The target was the archaeal signal recognition particle subunit SRP19, or a domain of it: MKVTLYSQYFNPKNSRRLGRKIPMEAAKKFSDQKLQDILKTLRIDYEIKEGYYPRVPYEKCNIYNIESDLKKGTVIKMIERKL

The starting design was a minibinder of 73 residues: SDRDAKIAIIKPIVDPIRDKGIAEFKAKKAAEAGAGKGKGKDDDDDDEEEDELDEALEPVVEQVKPIVEAILS

Predicted starting complex, target first:
Amino acid sequence: MKVTLYSQYFNPKNSRRLGRKIPMEAAKKFSDQKLQDILKTLRIDYEIKEGYYPRVPYEKCNIYNIESDLKKGTVIKMIERKL
Amino acid sequence: SDRDAKIAIIKPIVDPIRDKGIAEFKAKKAAEAGAGKGKGKDDDDDDEEEDELDEALEPVVEQVKPIVEAILS
């Protein structure tokens, strides 16, 4: 099952209204490398491409296409806890 | 930086277009709820609605992308 994550979900410069899905203090620790390390630790397969997050389309961001049977909210919470 | 200044130019152009798309999506969802559909709200409903919004905003992305790329180039 495919889960799409935009790197903008984790950007501390974005408000929750603009699509940040984790608390500010966790977002400050985010990097694309940390996200990839977390996904590898969780043994979750993923692919990365560039694109635009529609809520914050001011510049390109990374889009993670993740293969998982977990709900998107669950995956995001697991990422938050490991940041 | 020059990138931050360029993004500051982009925001007032893009924000009205994105906000209109969001407002149209929310009006459509409100009309659907008035028809007695999509009740049973829970955590999954919030995630699905956010994904639906992001899909509905794809025309917004296509509209603003050439403007953004022209300014950032």

The site lay mostly in the target's loops, centred on the stretch from Y52 to E59, with R17, K21, K71 and K72 among the basic residues around it. The binder's first helix gathered around target Y58, while its second ran along target Y52, P54, R55 and P57. All structures and binding effects described here came from computation, and none was measured. Each design was made from the best one so far, called the template, and compared with it.

The first design combined R18W and D47N, and it ranked worse. In the first helix, binder R18 had hydrogen-bonded to target Y58 and to the backbone of target R55. In the second, D47 had bonded to the backbone of target G73. Tryptophan could hardly have reproduced the reach of arginine's several donors, but the variant could not be placed reliably on the target, so the cause stayed open.

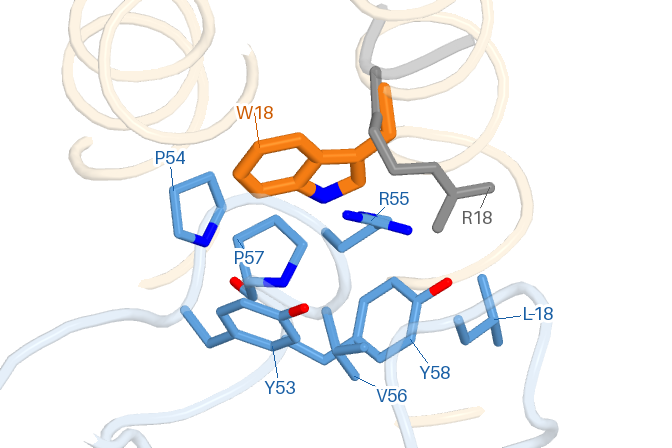
R18W laid onto the earlier pose near target R55 and Y58, with the old side chain gray, the new one orange and target residues blue. These views use one predicted model apiece and draw its polar contacts as dashes; the text goes by what most predictions agree on, which may be fewer bonds.

I10F with K11Y was expected to hurt binding. Both binder residues had rested against the ring of target Y58. Two aromatic replacements may have crowded that spot, although no dependable pose emerged to show it.

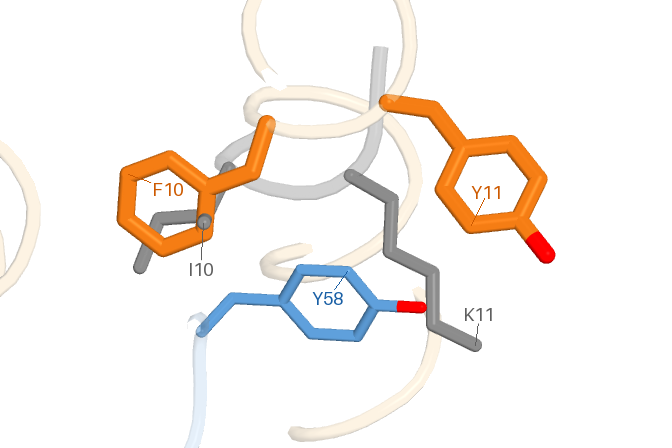
I10F and K11Y beside target Y58.

R18Y and E50I together also ranked below the template, with an uncertain placement. They removed the arginine that bonded to the target loop and the second-helix glutamate that formed a salt bridge with target R55. Both aromatic replacements of binder R18 had now fared poorly, though neither had been tried alone.

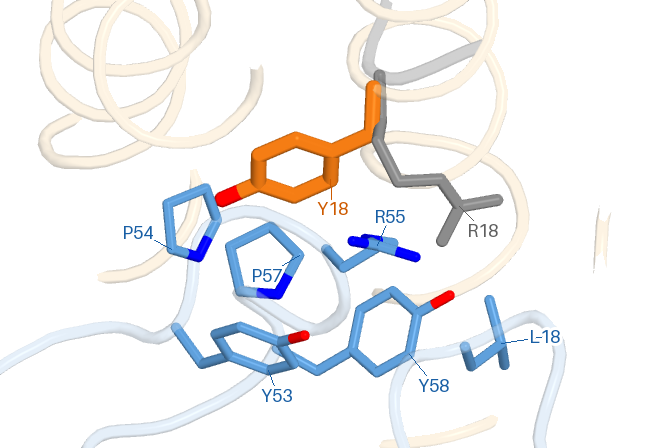
R18Y laid onto the earlier pose near target P54, R55 and Y58.

D15M left the ranking about where it was. The binder's aspartate had touched target Y58 and hydrogen-bonded to it, whereas methionine lay against both Y58 and P57. Binder V14 and V64 lost contact with that proline, and R18 lost its bond to Y58. New nonpolar contact seemed roughly to offset the losses, and the template kept D15.

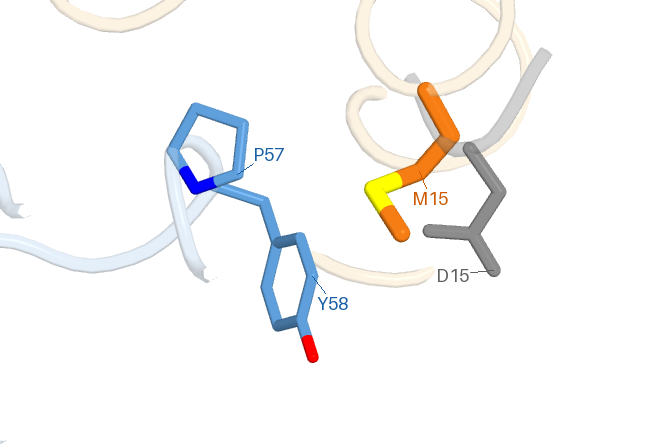
D15M beside target P57 and Y58.

Next came L57Q and V64M in the second helix, which ranked worse. Binder L57 had covered target P54, and V64 had covered target P57. Proline rings offer a nonpolar face suited to aliphatic partners, so either the polar glutamine or the longer methionine could have spoiled the fit. The model gave no trustworthy pose to distinguish them.

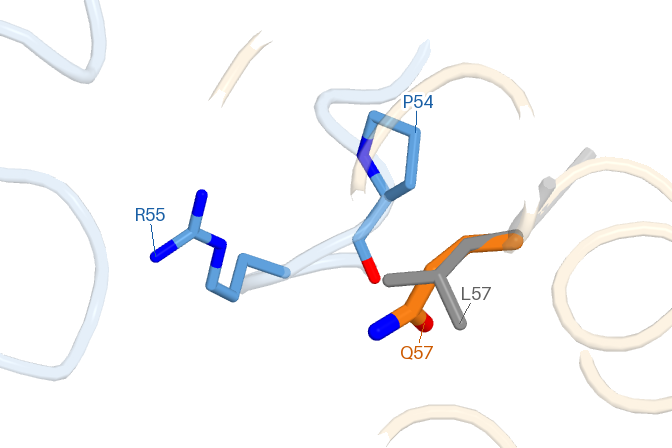
L57Q laid onto the earlier pose beside target P54 and R55.

A design carrying R3L and L57D ranked far worse, and its position on the target was unresolved. Binder R3 had formed a salt bridge with target E59, which leucine could not do. Aspartate at binder position 57 put a charge where leucine had met target P54, and shielding that charge from water would probably have been costly.

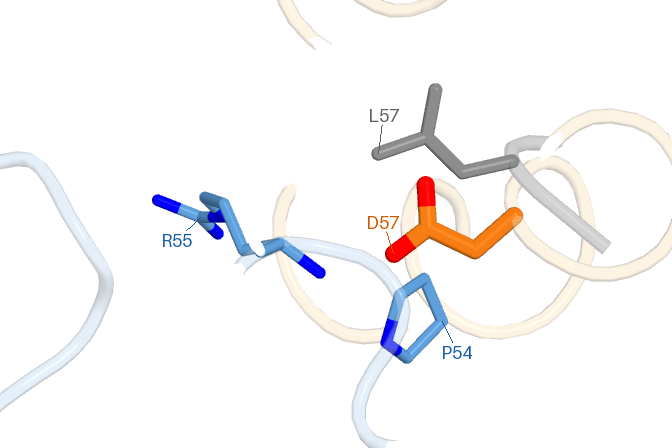
L57D laid onto the earlier pose beside target P54 and R55.

The pair E50M and E58L was expected to help. Methionine gave up the glutamate's salt bridge with target R55 and lay along that side chain instead. Binder E58 had made no steady contact, and the leucine only grazed target Y6 and P54. Arginine has a hydrocarbon stem and a flat end that a flexible nonpolar chain can cover, which may explain the gain, though the two mutations were not separated. Both entered the template.

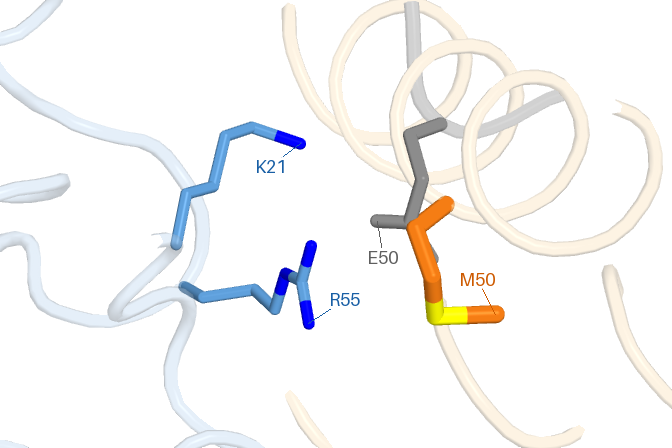
E50M beside target K21 and R55.

I7F with V14A, both in the first helix, ranked worse. Binder I7 had touched target Y58, but phenylalanine met target E59 instead. Alanine kept the valine's contact with Y58 and no longer reached target P57. Binder E69 also lost its hydrogen bond to target Y52, and L72 left E59. The original branched side chains apparently fitted this part of the loop better.

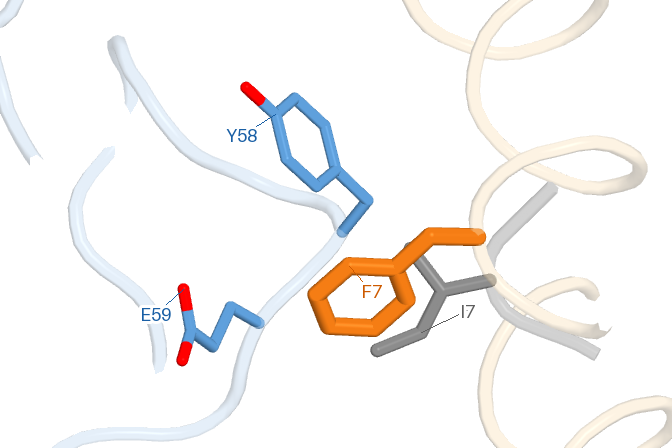
I7F beside target Y58 and E59.

L57E and L58A were expected to hurt considerably, and no reliable complex was found. The first put an acid in place of the binder leucine over target P54, and the second shortened a leucine that had only brushed the target. The earlier results at binder position 57 made the glutamate the likelier cause.

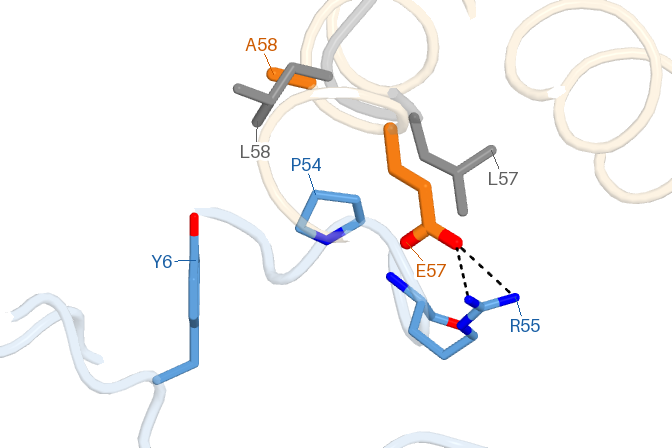
L57E and L58A near target Y6, P54 and R55.

The design with L57A and V68T fell far down the ranking, again without a settled pose. Alanine removed most of the side chain covering target P54, while threonine added a hydroxyl where valine had met target Y52. Every replacement of binder L57 had accompanied a worse result, suggesting a need for size as well as nonpolar character, although each had come with a second mutation.

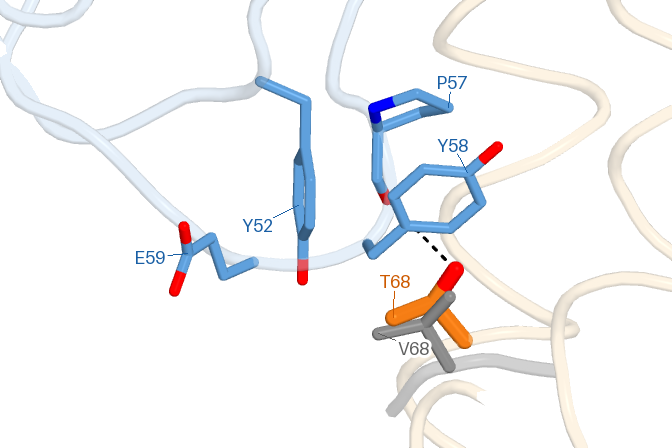
V68T near target Y52, P57, Y58 and E59.

D51F and V68P made little difference to the ranking. Binder D51 had formed salt bridges with target K21 and K72, and phenylalanine replaced these with nonpolar contact against the same lysines, G73 and I76. Proline stayed against target Y52 despite its tendency to disturb helices, while binder E69 touched that tyrosine without its former hydrogen bond. The exchanges appeared to balance, and neither mutation was kept.

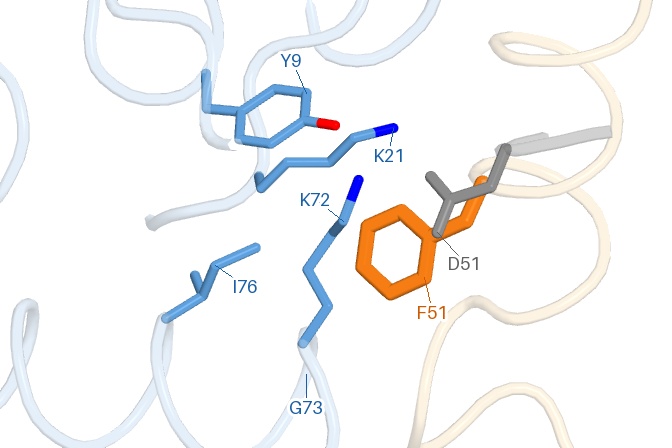
D51F among target Y9, K21, K72, G73 and I76.

R3Y together with E69M ranked much worse. Tyrosine only skimmed target Y58 and E59, where arginine had made a salt bridge with E59. Methionine touched target Y52 but lacked the glutamate's hydrogen bond. Binder D15 and R18 also lost their bonds to target Y58. Losing polar links across so much of the loop probably accounted for the fall.

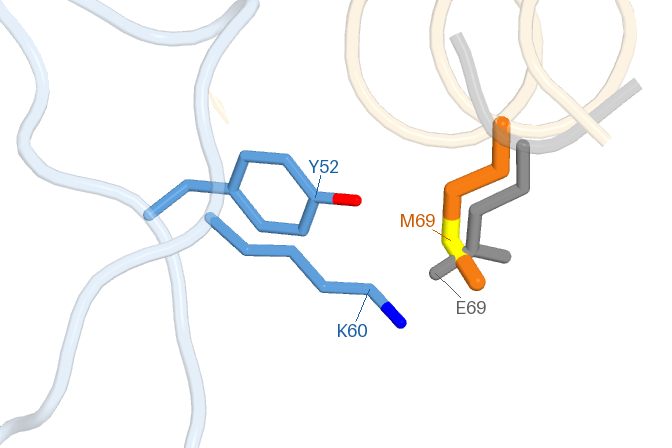
E69M near target Y52 and K60.

With D2E and D43S, the design ranked better. Neither binder position touched the target steadily before or after, so the contacts did not explain the gain. One possibility was that serine eased repulsion within the long acidic run at the start of the second helix. Both mutations were carried forward.

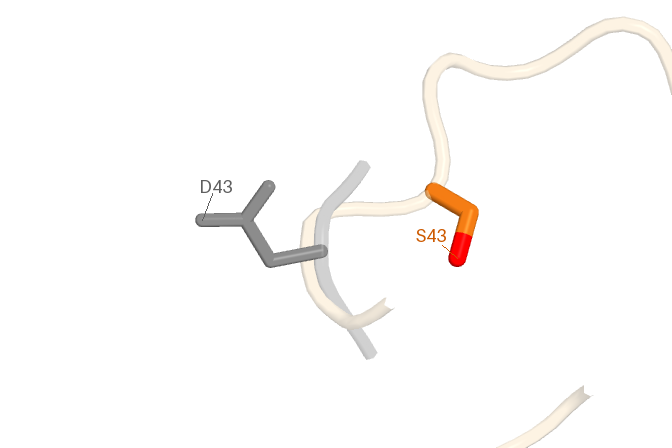
D43S, with the old binder laid onto the new pose and no target residue close enough to be drawn.

E49I, made alone, was expected to help and joined the template. Neither residue at this second-helix position had a steady target partner. Elsewhere, binder L57 gained contact with target R55 and V68 with target Y52, while D51 rested less closely on target K72. The effect therefore seemed indirect, perhaps a change in how the helix settled once another negative charge was gone.

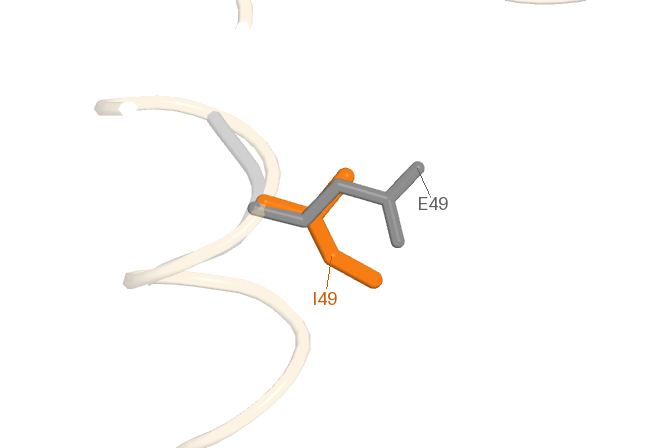
E49I, with no target residue close enough to be drawn.

The single mutation R3N ranked worse. Asparagine, short and neutral, scarcely reached target E59, and the salt bridge disappeared. Binder L57 also lost its contact with target R55. This design isolated the value of binder R3 and agreed with the poor results of the pairs containing leucine or tyrosine there. A long, positive side chain appeared to suit the target glutamate.

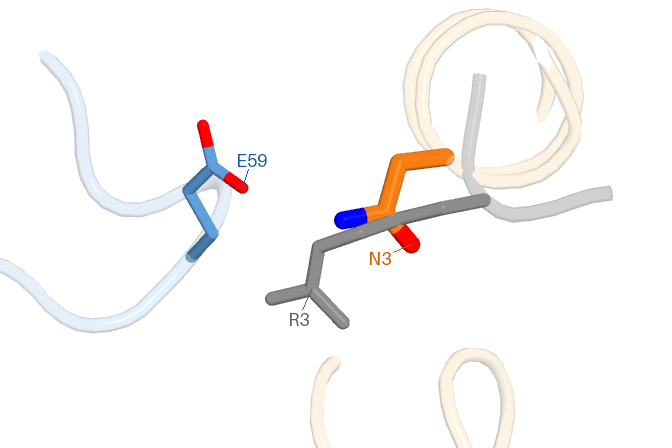
R3N beside target E59.

M50D with V68I was expected to hurt badly. Aspartate replaced the methionine's contact along target R55 with salt bridges to target K21 and R55 and a backbone hydrogen bond to R55. Isoleucine reached target P57 and Y58 as well as Y52. Meanwhile, binder D51 lost its bridge to K21, and L57 lost contact with R55. The added contacts did not explain so large a fall, but exposed salt bridges may have been a poor exchange for nonpolar cover over the arginine.

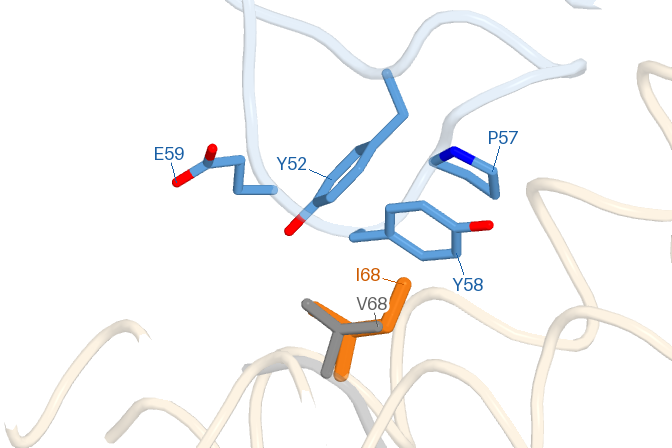
V68I among target Y52, P57, Y58 and E59.

K11H and K65I likewise ranked far below the template. Histidine still touched target Y58 and isoleucine still touched target Y52, as the lysines had. However, binder V61 and V68 lost Y52 and V64 lost target P57, while V61 moved onto that proline and L58 onto target P54. The second helix seemed to have shifted into a poorer fit, and either mutation could have been responsible.

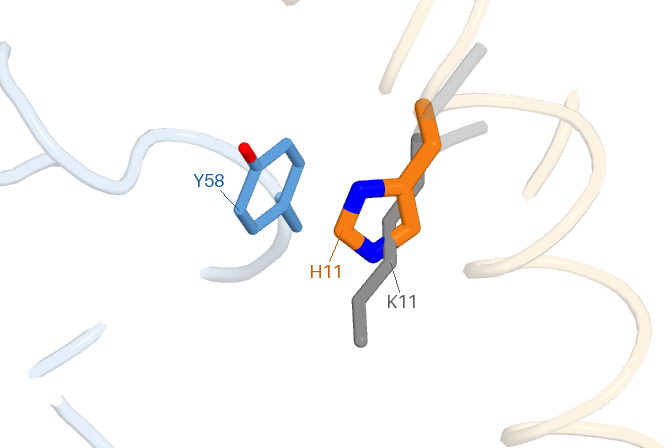
K11H beside target Y58.

For L53A with D54K, the ranking was much worse and the pose could not be established. Binder L53 had lain against target R55, while D54 had formed a salt bridge with it and a hydrogen bond with target Y53. The pair removed nonpolar cover and set a positive charge beside the arginine, both plausible reasons for the decline.

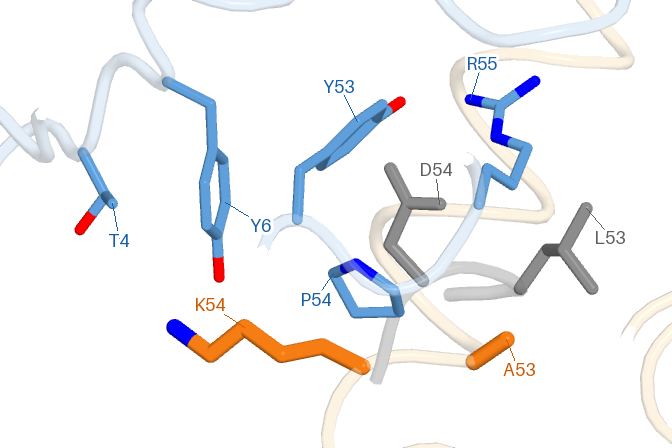
D54K and L53A laid onto the earlier pose near target Y53, P54 and R55.

K11M was expected neither to help nor to hurt, and was not kept. Methionine lay against target Y58 just as lysine had. This suggested that binder position 11 contributed through its slender, flexible chain more than its charge, consistent with the poorer pairs that had placed a ring there.

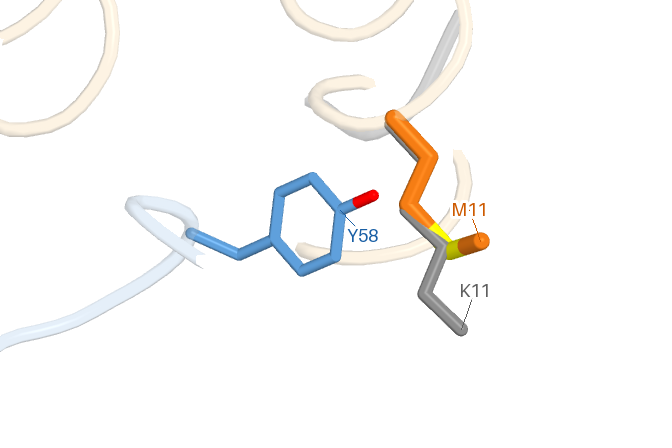
K11M beside target Y58.

The best design overall was the template completed by E49I, which also carried D2E, D43S, E50M and E58L. It ranked far better than the start, and its interface was predicted with confidence.

Its sequence was: SERDAKIAIIKPIVDPIRDKGIAEFKAKKAAEAGAGKGKGKDSDDDDEIMDELDEALLPVVEQVKPIVEAILS

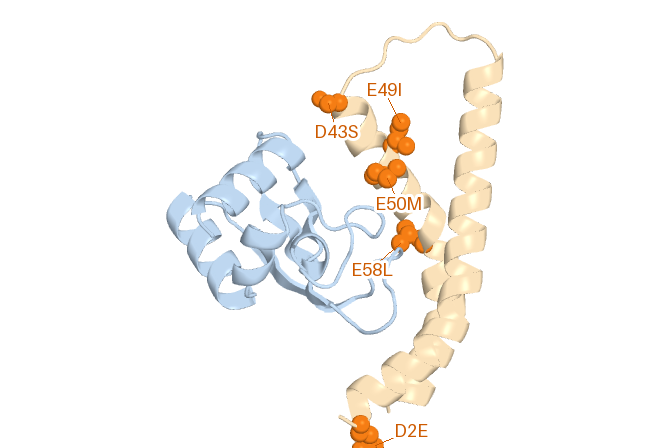
The whole final complex, with the target pale blue, the binder pale orange and the side chains that differ from the start shown as orange spheres.

The predictions favored a binder that covered the target's Y52 to E59 loop with aliphatic side chains and secured it with well-placed polar ones. Binder I10, K11, V14 and D15 surrounded target Y58, with methionine tolerated at 11 or 15. L57 and V61 covered target P54, V64 met target P57, and K65, V68 and E69 lined target Y52. Target R55 was best served by nonpolar M50, L53 and L57 beside an acidic D54, with binder R18 bonding to its backbone. The clearest single preference was for arginine at binder position 3, opposite target E59.

The predictions disfavored rings at binder positions 7, 10, 11 and 18, a small or polar residue at 57, aspartate at 50 and a positive charge at 54, although all of that evidence came from paired mutations. They also favored removing some acids from the second helix, even away from the interface, since every retained design had lost at least one.